Notes on a minibinder against an Actinomycetes EVE domain-containing protein

The binder covered a surface made mostly of loops, with short stretches of helix and strand, on an EVE domain-containing protein from Actinomycetes. All structures and binding effects here were predicted by computation, not measured at the bench.

Target sequence: MPRVDLRTLGAWVLTCNPAVTDLAALLSAGGPVTSWCVADNYRSALMAAAQPALLWVSGPGRPWARGFWGLGTVQGPAAATPGSRTLTARLALHLLPEPLPAAELAVLPGLEGVEVLRQPFMSNPSWLDRDQYRVVRSRLGVDPPPGAPPIG

Starting binder, 69 residues: METPDELAERFERQAARVTTLDEYRALVIRFAPRAQRLARELGIQLPPAGGIPSEEEIREYYQVQMASR

The predicted pose of the binder on its target:
Amino acid sequence: MPRVDLRTLGAWVLTCNPAVTDLAALLSAGGPVTSWCVADNYRSALMAAAQPALLWVSGPGRPWARGFWGLGTVQGPAAATPGSRTLTARLALHLLPEPLPAAELAVLPGLEGVEVLRQPFMSNPSWLDRDQYRVVRSRLGVDPPPGAPPIG
Amino acid sequence: METPDELAERFERQAARVTTLDEYRALVIRFAPRAQRLARELGIQLPPAGGIPSEEEIREYYQVQMASR
């Protein structure tokens, strides 16, 4: 598997397990997701403002479809999490009105190397390279808004 | 202690040798307890935190793995 670096990075992928995270509460809150817990590793050390970010929902697909549920940007370097060995990603990430399901992505040419599609034990954060992100963005049908939706 | 990145790499190396869905399922089942333990100890979300992936997930992962060969 290729290692991410700043030349290859298209977007970060933050993973959500609905067995751990109350996704219903997250969706009902209505505001942008501003933080997400990530591992303290070489990947999270690369996080910087303006990098694109996506939210990936894992699991069996019920009640929550496996796939991308959010799109946004990193707001700065990942910060130490008080009392934890983890870092906190700083985000302006908005939930999508409809998810982009894994089943739609799994049949697209060019996405065969996407980590979250290939195996269940990927690191957090995961990532897309620039070509993979371009494909995923085209399926979302969203041009980058000017400066992304406002951060709360 | 093995990191989440090292666990993922080790899984990928072994998955590359798998030729059937049954072999792939067995590999996933073998790795899942270690992944759960790491997620709990580190306080981070690793898919699939909370258990073994569903049969539907395993099949989808397997299909992508085979398509990449």

The binder's three helices gathered around target residues Leu117 to Phe121, while the loop between helices 2 and 3 reached toward target Asn17 and Ala39. The starting design served as the first lead, and each mutant was made from, and compared with, the current lead.

The p.Ala32Gln + p.Glu41Gly + p.Leu46Pro mutant kept about the same predicted affinity and was not adopted. In helix 2, Gln32 still rested on target Phe121, and Gly41 retained a backbone hydrogen bond to target Arg85, which needed no side chain. Loop position 46 remained marginal.

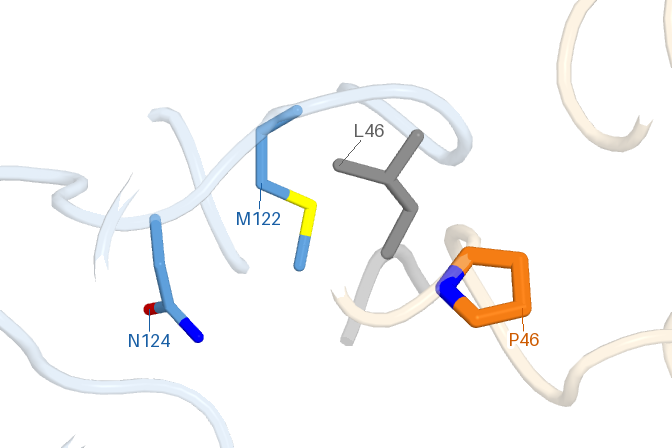
The p.Leu46Pro swap, old side chain gray and new orange, with target Met122 and Asn124 in blue. The close-ups each come from a single predicted structure, whose polar contacts are dashed; only those that persist from model to model count as bonds in the text.

Modelled binding after p.Ala8Val + p.Glu9Leu + p.Phe11Trp remained comparable, so the lead stood. In helix 1, Val8 met target Met122, Leu9 made no lasting contact, and Trp11 covered target Gln119 to Phe121 as phenylalanine had. Binder Glu12 lost its salt bridge to target Arg118, perhaps offsetting the added packing.

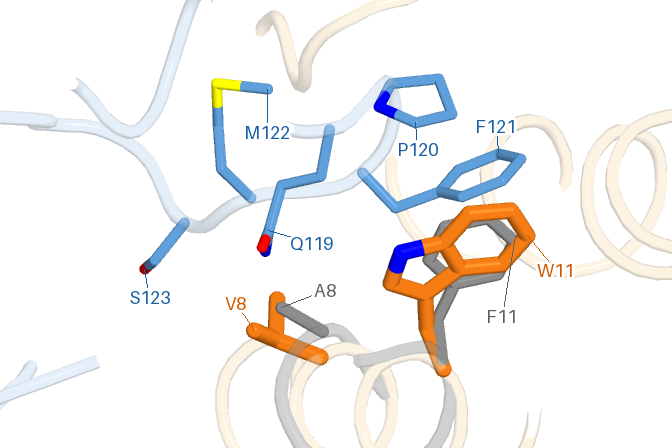
The p.Phe11Trp + p.Ala8Val swaps with target Gln119 to Ser123.

The p.Glu12Asp swap was predicted to favor complex formation and became the current lead. This helix 1 residue kept its salt bridge to target Arg118, but traded packing against target Met1 and Gln119 for a hydrogen bond to Gln119. The shorter side chain probably placed its carboxylate better between these polar partners.

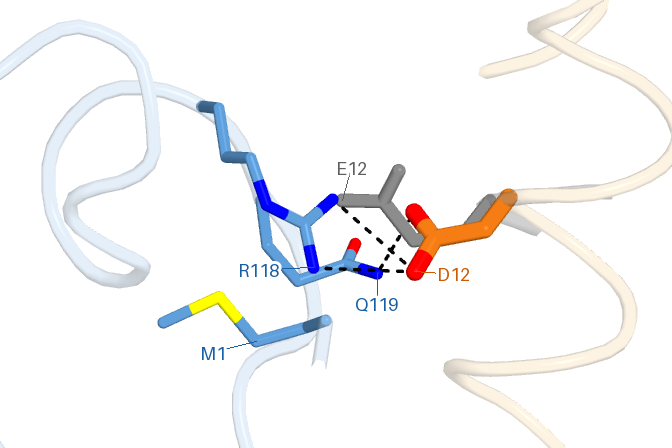
The p.Glu12Asp swap with target Met1, Arg118 and Gln119.

Together, p.Ala8Arg + p.Tyr24Ala + p.Glu56Val pushed computed binding sharply downward. Binder Arg8 approached the like charge of target Arg43, and Val56 in helix 3 touched target Pro60 but gave up the salt bridge to target Arg62. Either charge change could have hurt. Binder Tyr24 had only grazed the target.

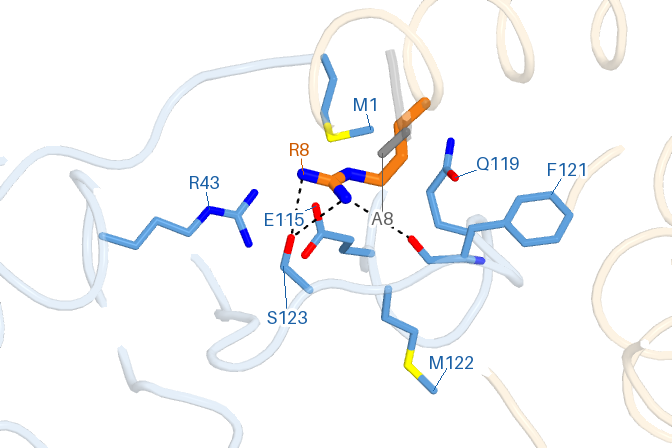
The p.Ala8Arg swap with target Arg43, Gln119 and Ser123.

The p.Pro4Tyr + p.Tyr61Phe + p.Ala67Arg mutant gained predicted affinity and became the current lead. In helix 1, Tyr4 hydrogen-bonded to the backbone of target Phe121 and Met122, where proline had offered little. In helix 3, Phe61 kept tyrosine's partners and added target Met122. Unlike alanine, Arg67 reached the target, bonding to the Ala106 backbone, lying against Val107 and pairing with Glu112. The gain could not be assigned to one swap.

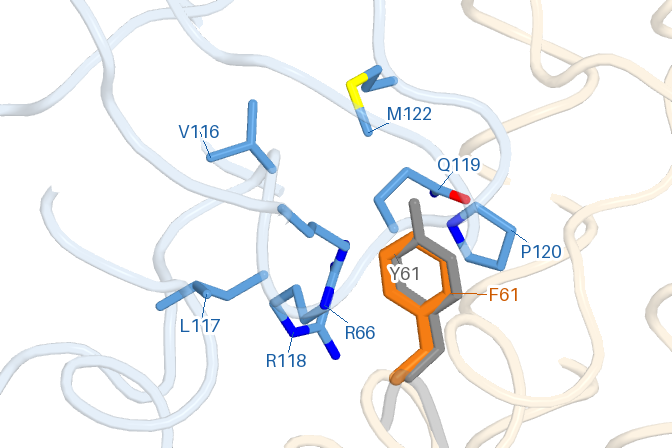
The p.Tyr61Phe swap with target Arg66, Leu117 to Pro120, and Met122.

Modelled binding after p.Phe61Leu + p.Arg67Ser deteriorated greatly. The binder sat differently, with Leu61 against target Phe121 and Ser123, and Ser67 bonded to target Ser84. Removing both the ring and the long cation may have unmoored helix 3.

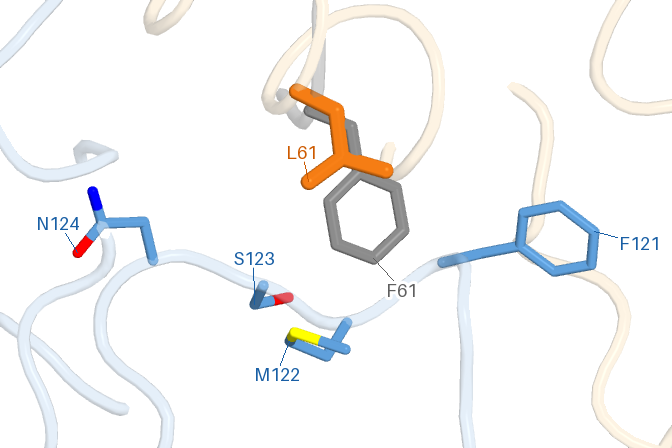
The p.Phe61Leu swap with target Phe121 to Asn124, the old binder laid onto the new pose.

The combination p.Ala32Phe + p.Gln45Leu + p.Phe61Trp was predicted to strongly disfavor complex formation. Binder Phe32 gained packing against target Phe121, but loop residue Leu45 lost glutamine's hydrogen bonds to target Asn17 and Thr21. Binder Trp61 retained only target Arg118 and Pro120, suggesting that the larger ring fitted poorly.

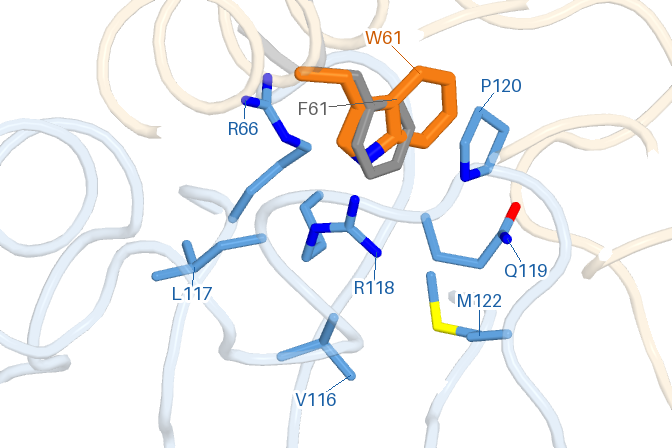
The p.Phe61Trp swap with target Arg66 and Leu117 to Pro120.

Basically, p.Ala8Met + p.Ile44Leu + p.Phe61Asp pushed predicted binding far downward. Binder Met8 added packing and Leu44 kept isoleucine's partners. Binder Asp61 paired with target Arg66 but shed most of the ring's contacts, while binder Asp12 lost its bridge to target Arg118. The new charge pair apparently could not compensate.

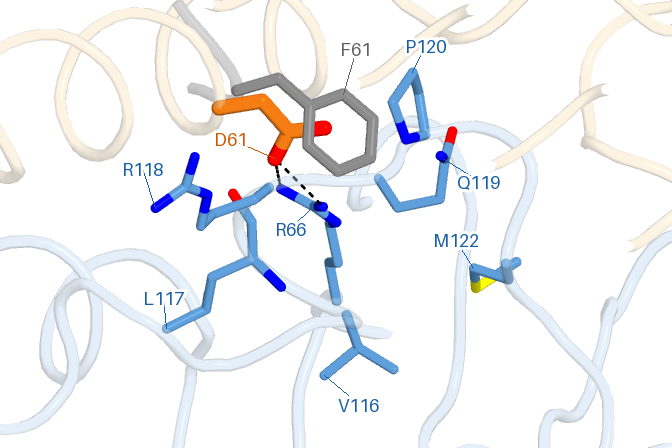
The p.Phe61Asp swap with target Arg66, Leu117 and Arg118.

The p.Arg67Asn mutant lost predicted affinity. Asparagine merely brushed target Ala106, giving up the backbone hydrogen bond there and the contacts with target Val107 and Glu112. This lone swap suggested that arginine's reach and charge mattered at the end of helix 3.

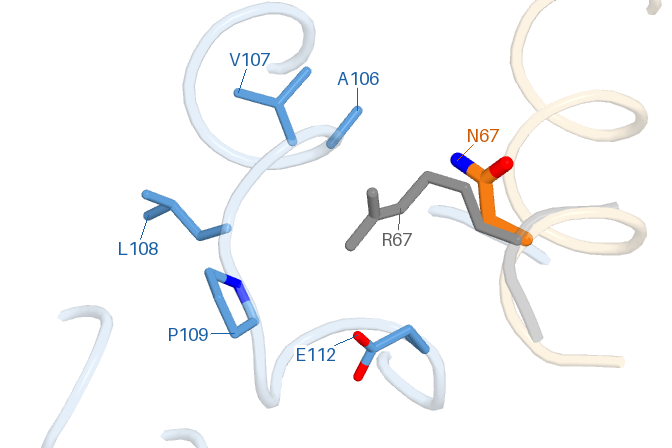
The p.Arg67Asn swap with target Ala106, Val107 and Glu112.

Computed binding after p.Phe61His deteriorated. Histidine gained a hydrogen bond to the backbone of target Leu117 but no longer lay against target Arg66 or Met122. The smaller, more polar ring probably filled this site less well.

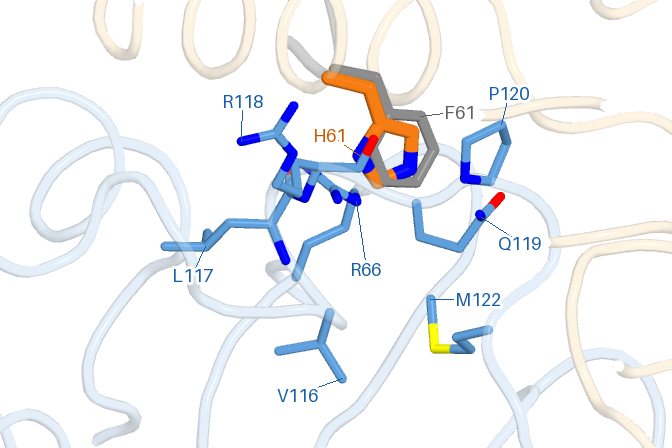
The p.Phe61His swap with target Arg66, Leu117 and Met122.

The p.Ser54Asn swap was expected to disfavor complex formation. The loop serine had nestled against target Pro60, which asparagine hardly reached, and nearby binder Glu57 lost a salt bridge to target Arg66. The larger side chain may have disturbed the entry into helix 3.

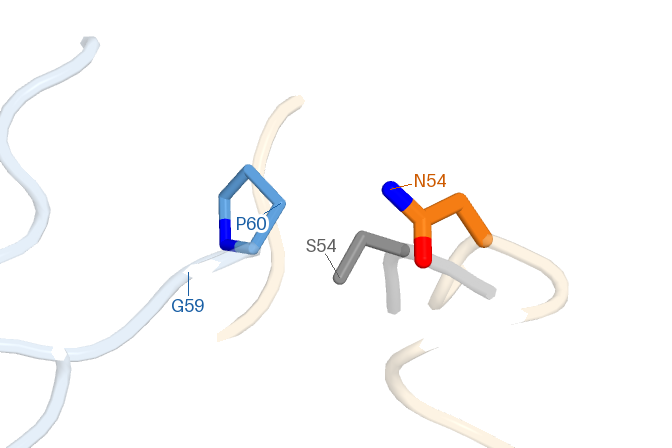
The p.Ser54Asn swap with target Gly59 and Pro60.

Basically, p.Gln45Arg moved predicted binding nowhere, and the lead stood. Arginine stayed against target Val20 but lost the hydrogen bonds to target Asn17 and Thr21. New contacts from binder Pro47 and Pro48, along the same loop, may have made up the difference.

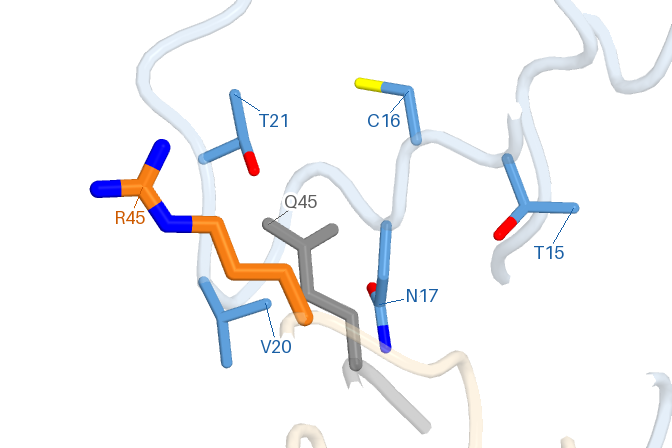
The p.Gln45Arg swap with target Asn17, Val20 and Thr21.

The p.Ile44Val + p.Phe61Tyr mutant gained predicted affinity and became the current lead. Where loop residue Ile44 had touched target Ala39 and Asn124, valine settled against target Cys37, Val38, Ala39 and Thr86. Binder Gln45 gained backbone hydrogen bonds to target Thr15 and Asn124. The restored Tyr61 kept phenylalanine's partners, so closer seating of the loop was a plausible cause, though neither swap was tested alone.

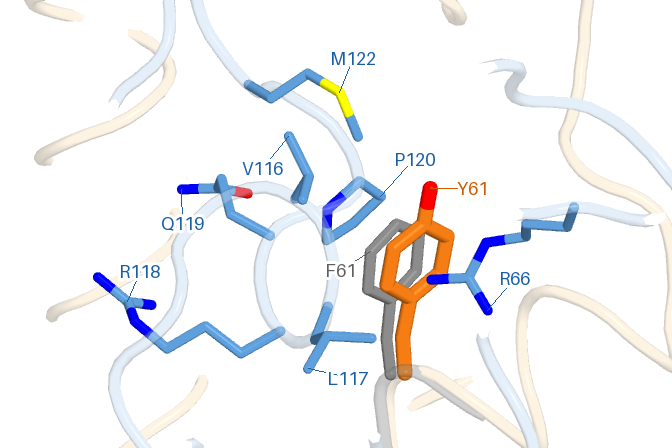
The p.Phe61Tyr swap with target Arg66, Leu117 to Pro120, and Met122.

Modelled binding after p.Asp12Asn + p.Pro48Phe + p.Gln65Ala deteriorated. Neutral Asn12 lost the salt bridge to target Arg118 and the hydrogen bond to target Gln119, probably part of the cost. In the loop, Phe48 added contact with target Pro120, while binder position 65 stayed peripheral.

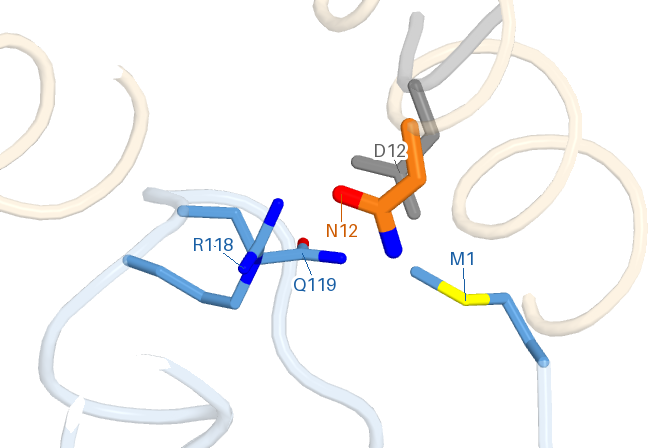
The p.Asp12Asn swap with target Met1, Arg118 and Gln119.

The set p.Pro47Lys + p.Pro48Arg + p.Glu60Pro was predicted to heavily disfavor complex formation. Loop residue Lys47 exchanged target Asn17 and Met122 for Gln119 and Pro120, and binder Arg48 let go of target Phe121. Proline at binder position 60 removed the salt bridge to target Arg66 and may have distorted helix 3.

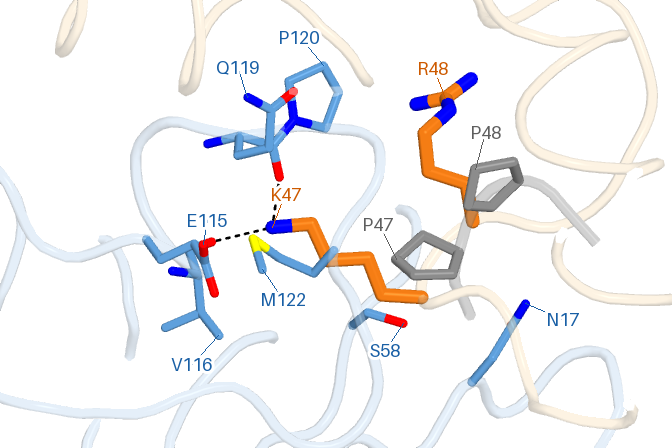
The p.Pro47Lys + p.Pro48Arg swaps with target Asn17, Ser58, Pro120 and Met122.

Jointly, p.Leu46His + p.Arg67Glu pushed computed binding steeply downward. Loop residue His46 stayed against target Ser123 and Asn124 but lost a backbone hydrogen bond to target Asn17. Binder Glu67 surrendered arginine's contacts and may have been repelled by target Glu112.

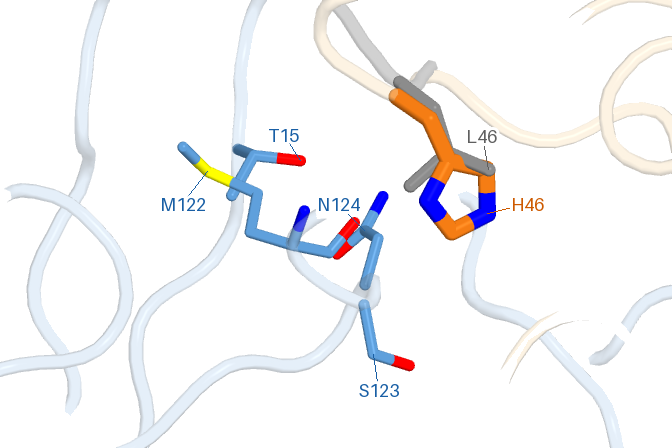
The p.Leu46His swap with target Thr15 and Met122 to Asn124.

The p.Ala35Trp mutant lost much of its predicted affinity. This helix 2 position still met target Phe121, but the binder shifted, and its Tyr4 and Asp5 lost hydrogen bonds to target Met122 and Ser123. There was probably too little room for tryptophan.

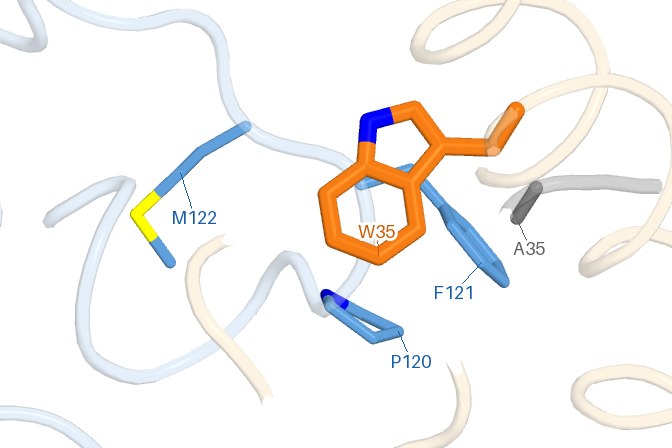
The p.Ala35Trp swap with target Pro120, Phe121 and Met122.

The best design overall carried p.Pro4Tyr + p.Glu12Asp + p.Ile44Val + p.Ala67Arg. It was predicted to bind far better than the start, with a confidently modelled interface.

Final binder: METYDELAERFDRQAARVTTLDEYRALVIRFAPRAQRLARELGVQLPPAGGIPSEEEIREYYQVQMRSR

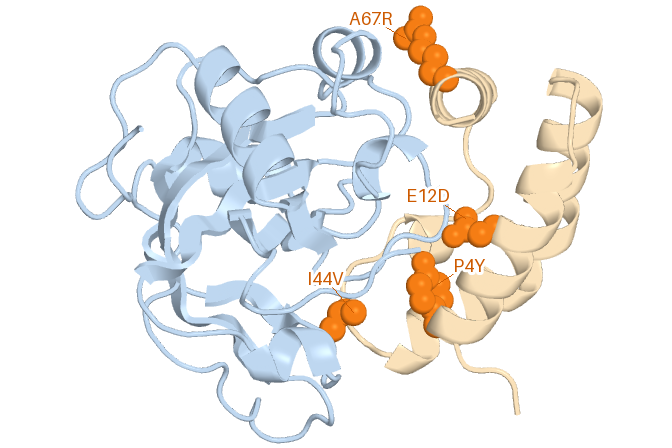
The whole final complex, target pale blue and binder pale orange, with side chains that differ from the start as orange spheres.

The predictions favored a binder that enclosed target Leu117 to Met122. Tyrosine or phenylalanine suited binder position 61, and Asp12 served target Arg118 and Gln119 better than glutamate. Binder Tyr4, Leu7, Phe11, Phe31, Pro48 and a small Ala35 surrounded target Phe121. In the binder's loop, the favored arrangement had a compact Val44, backbone hydrogen bonds from positions 45 to 47, and a small Ser54. Along helix 3, Glu56 and Glu60 complemented target Arg62 and Arg66, while a long, positive Arg67 reached target Ala106 and Glu112.

Single swaps argued against tryptophan at binder position 35, histidine at 61, and asparagine at 54 or 67. Less certainly, because the swaps came in groups, the predictions also disfavored arginine at 8, losing the acids at 12, 56 or 60, replacing the prolines at 47 and 48, leucine, tryptophan or aspartate at 61, and serine or glutamate at 67.